Mutating a minibinder against TusD

The target is the sulfurtransferase complex subunit TusD from Gammaproteobacteria.

Target sequence: MKVLVIVNHAPWGGTLGLTALRLSRAMAADGLQLAAVFFREEGVYQCQPGRTSDAGTPDLATAWGELARECGVPLLLCSSASQRRLPSPPANDFREAGLAEVFELMEGCDRVVSF

Starting binder sequence: SSSEEEEEDAAEFFASLEKIREKVKNFEGKDDEELEVDGRPVIAKKIAGQVITVIIMNKDASDATLMKVINKVAKEEAEEEADN

The two are predicted to dock like this:
């Protein structure tokens, strides 16, 4: 089973970012293949350290990076959203990707899970 | 840029994704809701009061393992809410 994850929501204002992280970790732990995690719209803010709003909640950007390194999962930011919303190119484990590249990855997947 | 055909296919998929997100934003069901958008089967599921979607790209693949993982995470998040 090969899955592509889409994250549309910011790391604040709700729990979908944390849920997406937890589910991505659980899928990888159960032997599902993650083709990538694709962050679009406000989801591009997931790449910014220190943006988690709740005390006691792990820093989501750091946790995504751990998933990427431990499981070999690419972390992709929508290029247009990243350029509009972020002050500088992403650092660390995230990189920009265009919609055509991401769609090509999706064609090889069995499921797309959107948050 | 890649070929025009690939860019058009990508644009069509993400337009479909926006239709899916619009259709499910008012989802009030207790159980999973199955729907179809632009020929794609989709499952809407509620986790901790928020809706996620599963878009079926390969109809021959079984959902059993993916749904088991989704339900496990949903249960854990519900239990964390009850403990607070």
């Amino acid at each position: 089973m090969k899955v592509l994850v889409i994250v549309n929501h910011a790391p604040w204002g709700g729990t979908l970012g944390l849920t997406a992280l937890r589910l991505s970790r659980a899928m990888a732990a159960d032997g599902l293949q993650l083709a990538a995690v694709f962050f679009r719209e406000e989801g591009v803010y997931q790449c910014q350290p220190g943006r988690t709003s709740d005390a006691g909640t792990p820093d989501l950007a750091t946790a995504w990076g751990e998933l990427a390194r431990e499981c070999g999962v690419p972390l992709l930011l929508c290029s247009s959203a990243s350029q509009r919303r972020l002050p500088s190119p992403p650092a660390n484990d995230f990189r920009e990707a265009g919609l055509a590249e991401v769609f090509e990855l999706m064609e090889g997947c069995d499921r797309v899970v959107s948050f | 840029s890649s070929s025009e055909e690939e860019e058009e296919d990508a644009a069509e998929f993400f337009a479909s994704l926006e239709k899916i997100r619009e259709k499910v934003k008012n989802f009030e069901g207790k159980d999973d809701e199955e729907l179809e958008v632009d020929g794609r089967p989709v499952i809407a599921k509620k986790i901790a009061g928020q809706v996620i979607t599963v878009i079926i790209m390969n109809k021959d693949a079984s959902d059993a393992t993916l749904m088991k993982v989704i339900n496990k995470v949903a249960k854990e998040e519900a239990e964390e809410e009850a403990d607070n």

All structures and binding effects here are computed, not measured.

The first trial makes L17F, T65V, I70P and E77K in the starting binder, our template. L17 touches the target's R40, T65 its L32 and I70 its L23, while E77 bonds to its T19 and R22. The variant's affinity is estimated to be far lower than the template's. No reliable pose emerges, but proline probably disrupts the second helix, and lysine may repel target R22.

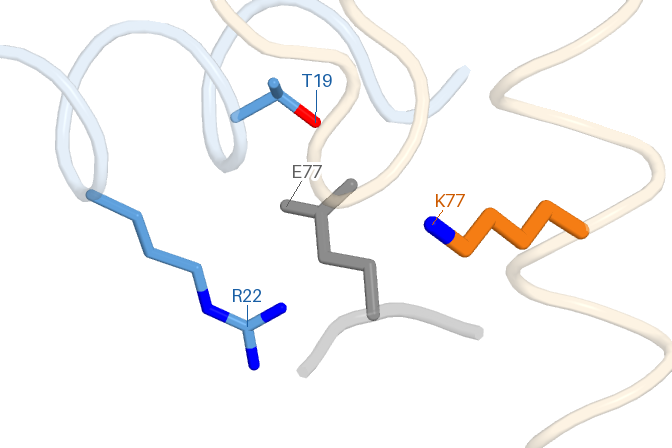
E77K beside target T19 and R22, with the variant laid onto the earlier pose (old side chain gray, new one orange, target residues blue). In every panel, a dashed line is a polar contact in that particular model; some don't hold up in repeat predictions, and the text doesn't count them.

Next come A10Q, L17S and M57L. A10 rests against target L99 and F103, L17 against R40, and M57, in a loop, against M106 and D110 through V112. Here predicted binding falls. Q10 trades target L99 for A100, L57 trades R111 for C109, and serine loses its hold on the target. Shrinking residue 17 is one plausible cause.

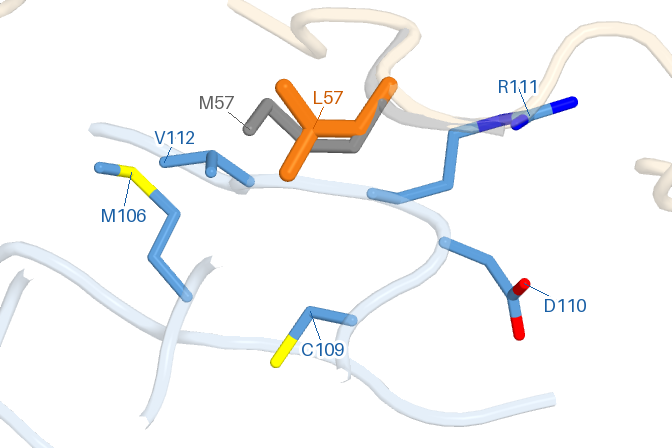
M57L with target M106, C109, D110, R111 and V112.

The third trial combines L17Y, D63N and K72R. L17 meets only target R40, D63 forms a salt bridge with R111, and K72 has no lasting partner. The short version: likely better binding. Tyrosine reaches target I6, R40 and S114 and hydrogen-bonds to N8 and S114. N63 hydrogen-bonds to target R111, and R72 pairs with D30. Filling more space at 17 may help, though no mutation is tested alone. This variant becomes the template.

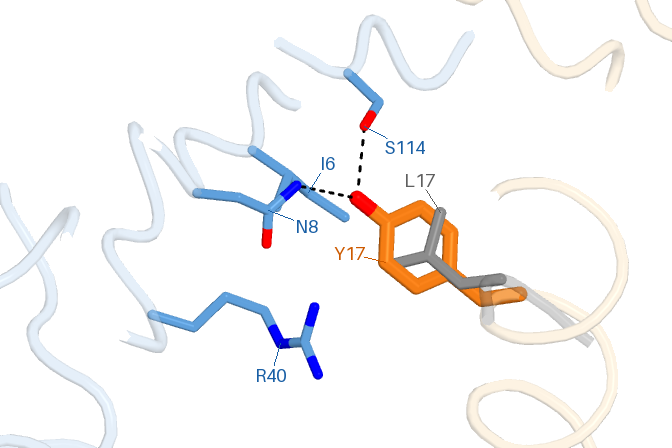
L17Y with target I6, N8, R40 and S114.

A10V, N63S and R72K follow. A10 lies against target L99 and F103, N63 bonds to R111, and R72 to D30. The predicted change in binding is essentially none, so the template stays. Valine adds target A100, serine keeps the R111 bond, and lysine loses D30. That salt bridge looks dispensable.

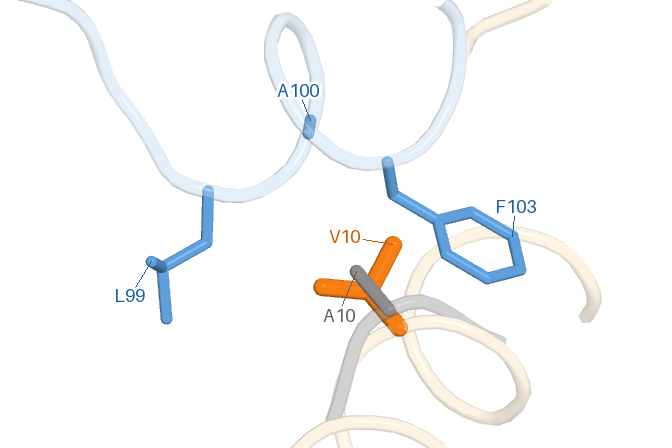
A10V with target L99, A100 and F103.

The fifth trial makes D9E, V54I, R72I and E80K. D9 touches target F103, V54 in the third strand touches R111, and R72 and E80 pair with D30 and R22. Estimated affinity is close to the template's. Both salt bridges go, E9 and K80 approach like charges on the target, and I54 keeps its contact. These charges may be too exposed to water to count for much.

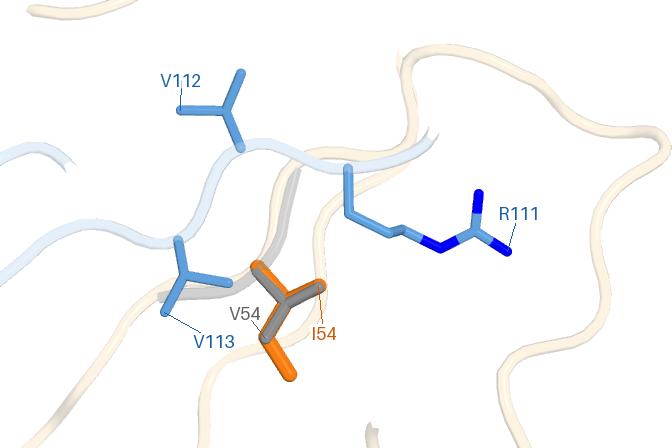
V54I with target R111, V112 and V113.

Then come A61K, L66Q, V73F and E80F. A61 sits against target D110, L66 among M27, L32, R111 and V113, V73 against L23, and E80 opposite R22. Here modelled binding holds steady. K61 pairs with target D110, F73 adds T19 and R22, and F80 only grazes R22. Q66 gives up its hydrophobic partners for target M1 and a hydrogen bond to R111. Gains and losses may cancel.

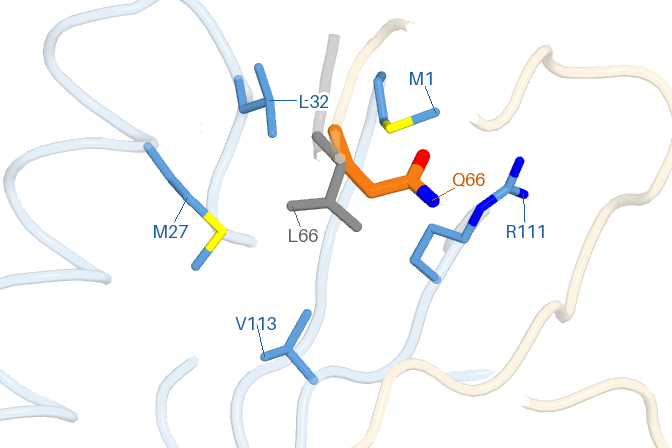
L66Q with target M1, M27, L32, R111 and V113.

The seventh trial brings E6K, A48G, T53F and T65I. E6 and A48 have no stable target contacts, T53 pairs its backbone with target S114, and T65 touches L32. In brief, binding is predicted to improve. K6 forms a salt bridge with target E107, F53 keeps the backbone pairing and also leans on S114, I65 stays on L32, and G48 remains unengaged. Better charge matching or added nonpolar surface could be responsible. All four mutations enter the template.

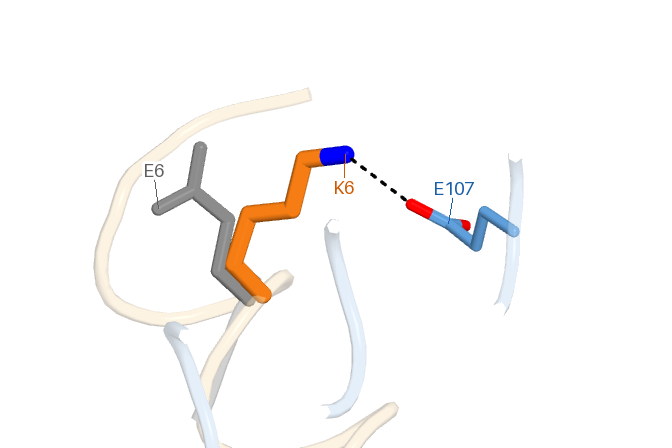
E6K with target E107.

Next are Q50V, I52Q, M57I and N63Y. Q50 hydrogen-bonds to target T15, I52 touches F115, M57 lies along M106 and D110 through V112, and N63 bonds to R111. The computed change in binding is a decrease. V50 disengages, Q52 shifts to target L16, and Y63 loses the hydrogen bond. I57 keeps only target R111, losing even the backbone bond to D110. Both ends of the binder's third strand seem to loosen.

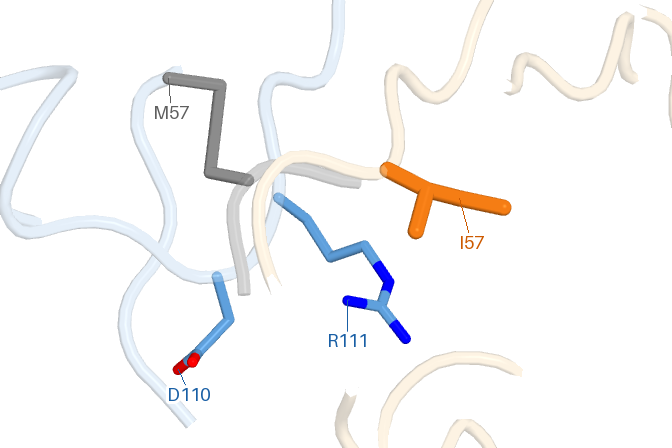
M57I near target D110 and R111, with the old binder laid onto the new pose.

The ninth trial makes S3G, A61K and E77M. S3 has no regular partner, A61 touches target D110, and E77 bonds to T19 and R22. The affinity estimate is about level with the template's. K61 again pairs with target D110 without evident benefit. M77 only touches target T19, but the binder's E76 takes over the R22 salt bridge, perhaps compensating.

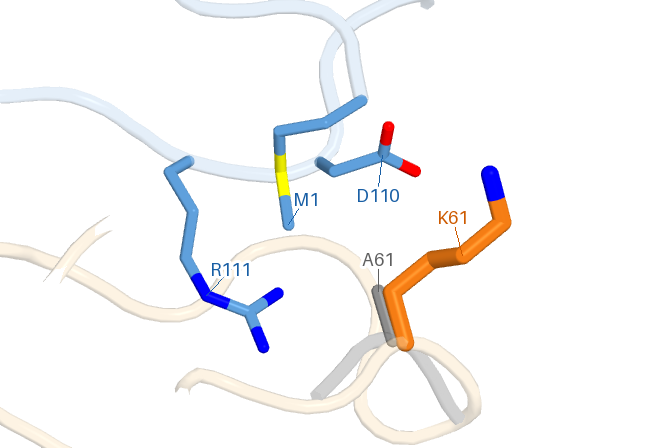
A61K with target M1, D110 and R111.

Y17F, I56V, N63D and E77Q come next. Y17 hydrogen-bonds to target N8 and S114, I56 and N63 meet R111, and E77 engages T19 and R22. Here predicted binding stays much the same. Phenylalanine loses the hydrogen bonds but still touches target I6, R40 and S114, suggesting that bulk matters more than the hydroxyl. V56 keeps target R111, D63 forms a salt bridge with it, and Q77 retains only T19.

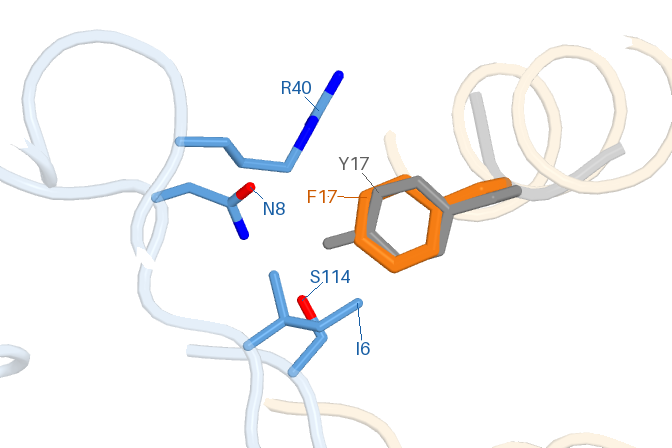
Y17F with target I6, N8, R40 and S114.

The eleventh trial combines K6E, E7R, I65M and V69Q. K6 pairs with target E107, E7 skims A100, I65 touches L32, and V69 lies against A26, M27 and D30. The short version: likely no change. E6 loses its salt bridge and nears target E104, so lysine seems unnecessary there. R7 and M65 keep similar contacts, while Q69 trades target M27 for a hydrogen bond to D30.

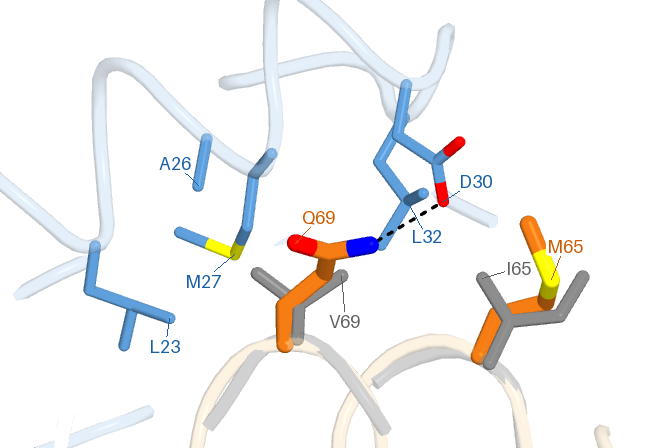
V69Q and I65M with target L23, A26, M27, D30 and L32.

Now come Y17S, V51F and I70W. Y17 sits among target I6, N8, R40 and S114, V51 brushes L16, and I70 touches L23. The predicted change is a large drop in binding. Serine only just reaches target R40, and F51 makes no lasting contact. W70 keeps target L23 and adds V113. A gap at 17, crowding at 70, or both could explain the loss.

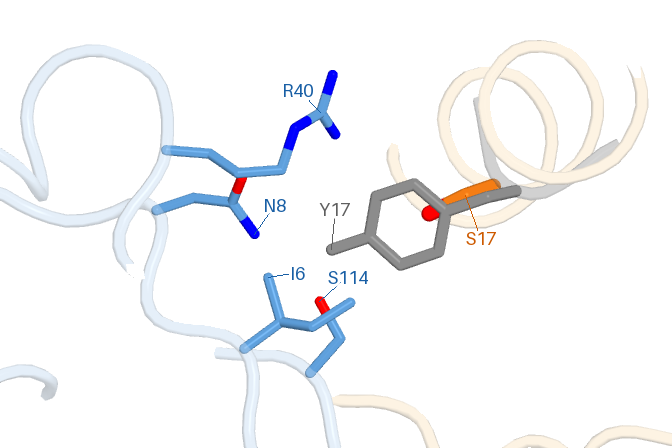
Y17S with target I6, N8, R40 and S114.

The thirteenth trial makes K6E, N63A, I70E and E77D. K6 pairs with target E107, N63 bonds to R111, I70 touches L23, and E77 bonds to T19 and R22. Affinity is estimated to be below the template's. D77 preserves those bonds, while E6 and A63 lose theirs. Since K6E was tolerated earlier, the stronger suspect is E70, which puts a charge against the target's hydrophobic L23.

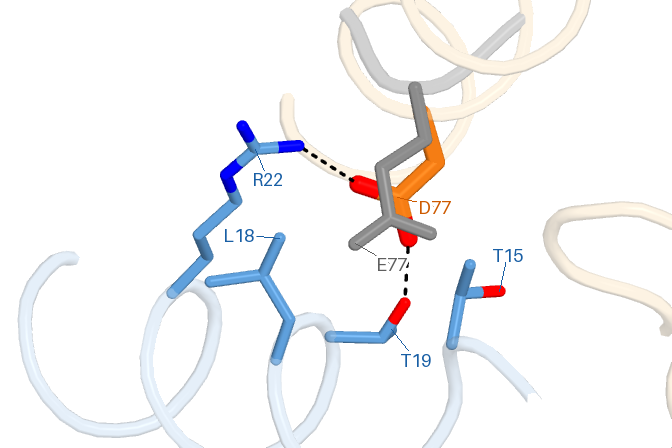
E77D with target T15, L18, T19 and R22.

E7F, M57G, L66V and I70T follow. E7 skims target A100, M57 lies along M106 and D110 through V112, L66 meets M27, L32, R111 and V113, and I70 meets L23. Here modelled binding falls sharply. The complex cannot be placed with confidence, so the new contacts are unknown. Shrinking three hydrophobic side chains together probably removes too much of the binding surface.

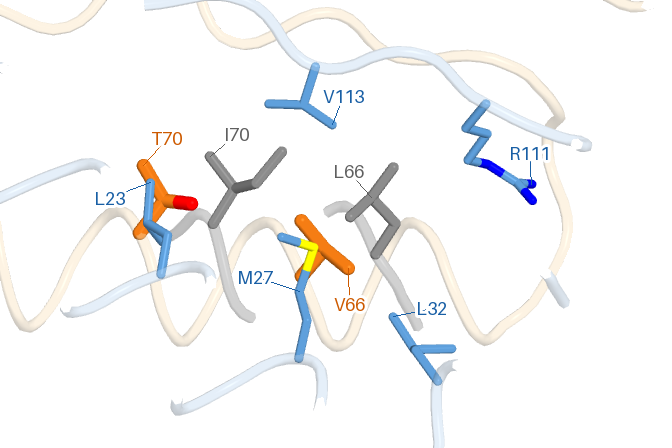
L66V and I70T with target L23, M27, L32, R111 and V113.

The fifteenth trial makes Y17F, F53H and I55Y. Y17 bonds to target N8 and S114, while F53 and I55 pair their backbones with S114 and V112 and rest against them. In short, binding is expected to be much worse. The backbone bonds survive, though H53 no longer leans on target S114. F17 behaves as it did when tolerated earlier, which points to the strand mutations. The contacts alone do not explain so large a drop.

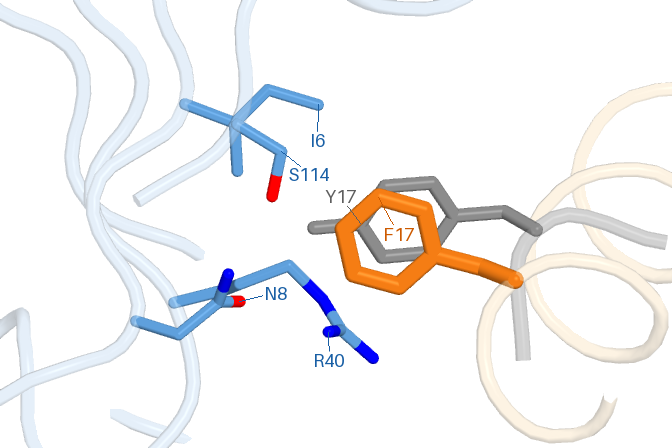
Y17F with target I6, N8, R40 and S114.

Next are Y17M, Q50E, D60E and E77R. Y17 reaches target I6, N8, R40 and S114, Q50 meets T15 and L16, D60 has no steady partner, and E77 bonds to T19 and R22. The computed change in binding is negligible. Methionine keeps target I6 and R40, apparently filling enough space. E50 adds a bond to the backbone of target L16, R77 bonds to T15 and T19, and the binder's E76 again picks up R22.

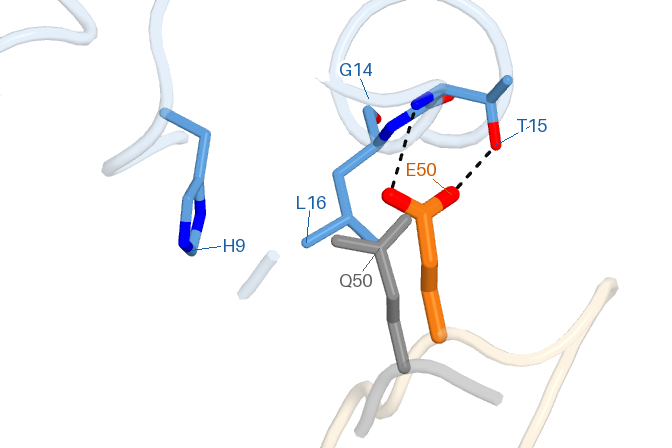
Q50E with target H9, G14, T15 and L16.

The seventeenth trial combines V54Q, I55F and A61E. V54 touches target R111 and V113, I55 pairs with V112, and A61 touches D110. Estimated affinity is lower than the template's. Q54 hydrogen-bonds to target R111, F55 keeps its pairing, and the binder's L66 loses target L32 and V113. E61 may be repelled by target D110, and a ring at 55 may again fit poorly.

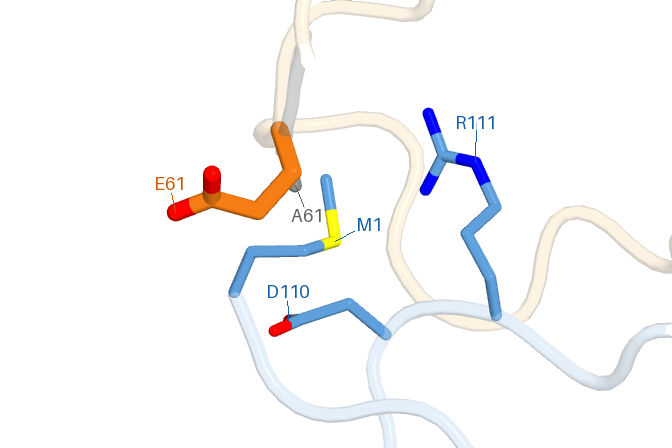
A61E with target M1, D110 and R111.

Then come A10E, R21I and A61V. A10 touches target F103, A61 touches D110, and R21 meets N8 and pairs with E41 while sitting near R40. Here predicted binding holds level. E10 adds target L99 and A100, and V61 keeps alanine's contacts. I21 sheds both the salt bridge and the like-charge neighbor, effects that may offset each other.

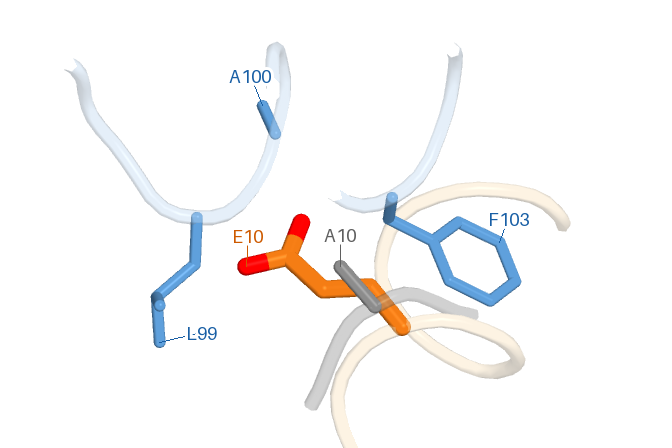
A10E with target L99, A100 and F103.

The nineteenth trial makes F13Q, I47K, I52K and R72Q. F13 rests on target F103 and M106, I47 on T19 and I52 on F115, while R72 pairs with D30. The short version: likely worse binding. Q13 loses target M106, K52 moves to L16, and K47 and Q72 disengage. The binder's D9 and A10 also leave target F103. Lost hydrophobic contact is the likelier cause, since R72 was replaceable before.

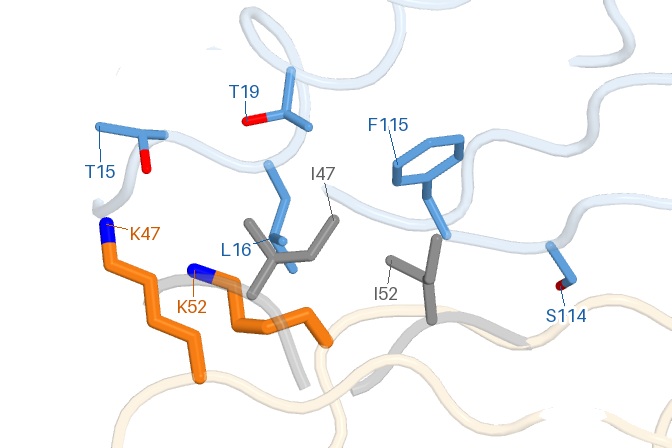
I52K and I47K with target T15, L16, T19, S114 and F115.

The best design overall comes from the seventh trial and carries E6K, L17Y, A48G, T53F, D63N, T65I and K72R. It is predicted to bind better than the starting design, with a confidently modelled interface.

Final binder sequence: SSSEEKEEDAAEFFASYEKIREKVKNFEGKDDEELEVDGRPVIAKKIGGQVIFVIIMNKDASNAILMKVINRVAKEEAEEEADN

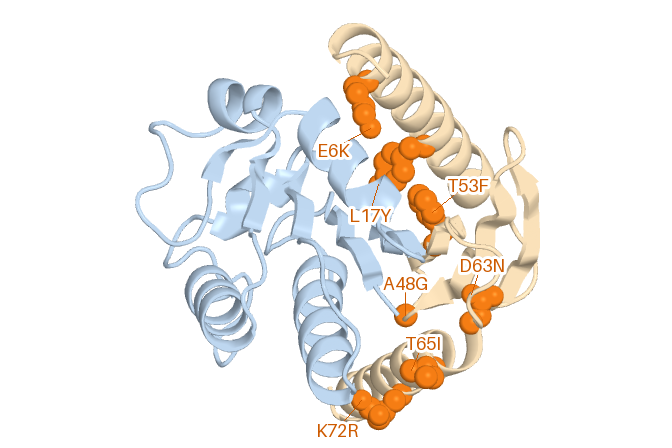
The final complex, with the target pale blue, the binder pale orange and side chains that differ from the start as orange spheres.

The predictions favor a binder that pairs with the target's last strand and covers the hydrophobic surfaces on either side. Backbone bonds from binder positions 53, 55, 57 and 58 run along target S114, V112 and D110. Since mutations always came in groups, the side-chain preferences are inferences. Isoleucine at 52 and 55 and methionine at 57 look worth keeping, as every variant replacing them scored worse. Phenylalanine suits 53.

On the binder's first helix, the predictions favor F13 and F14 against the target patch around M106, and a large side chain at 17 reaching target I6 and R40. Tyrosine, phenylalanine and methionine can all serve there. On the second helix they favor I70 against target L23, while 65, 66, 69 and 73 accept some substitutions. Individual salt bridges from 6, 21, 63, 72, 77 and 80 appear negotiable.

The changes to avoid, on these predictions, are serine at 17, polar residues at 52, aromatic rings at 55, and proline, charge or a different size at 70. An acid at 61, beside target D110, also deserves caution.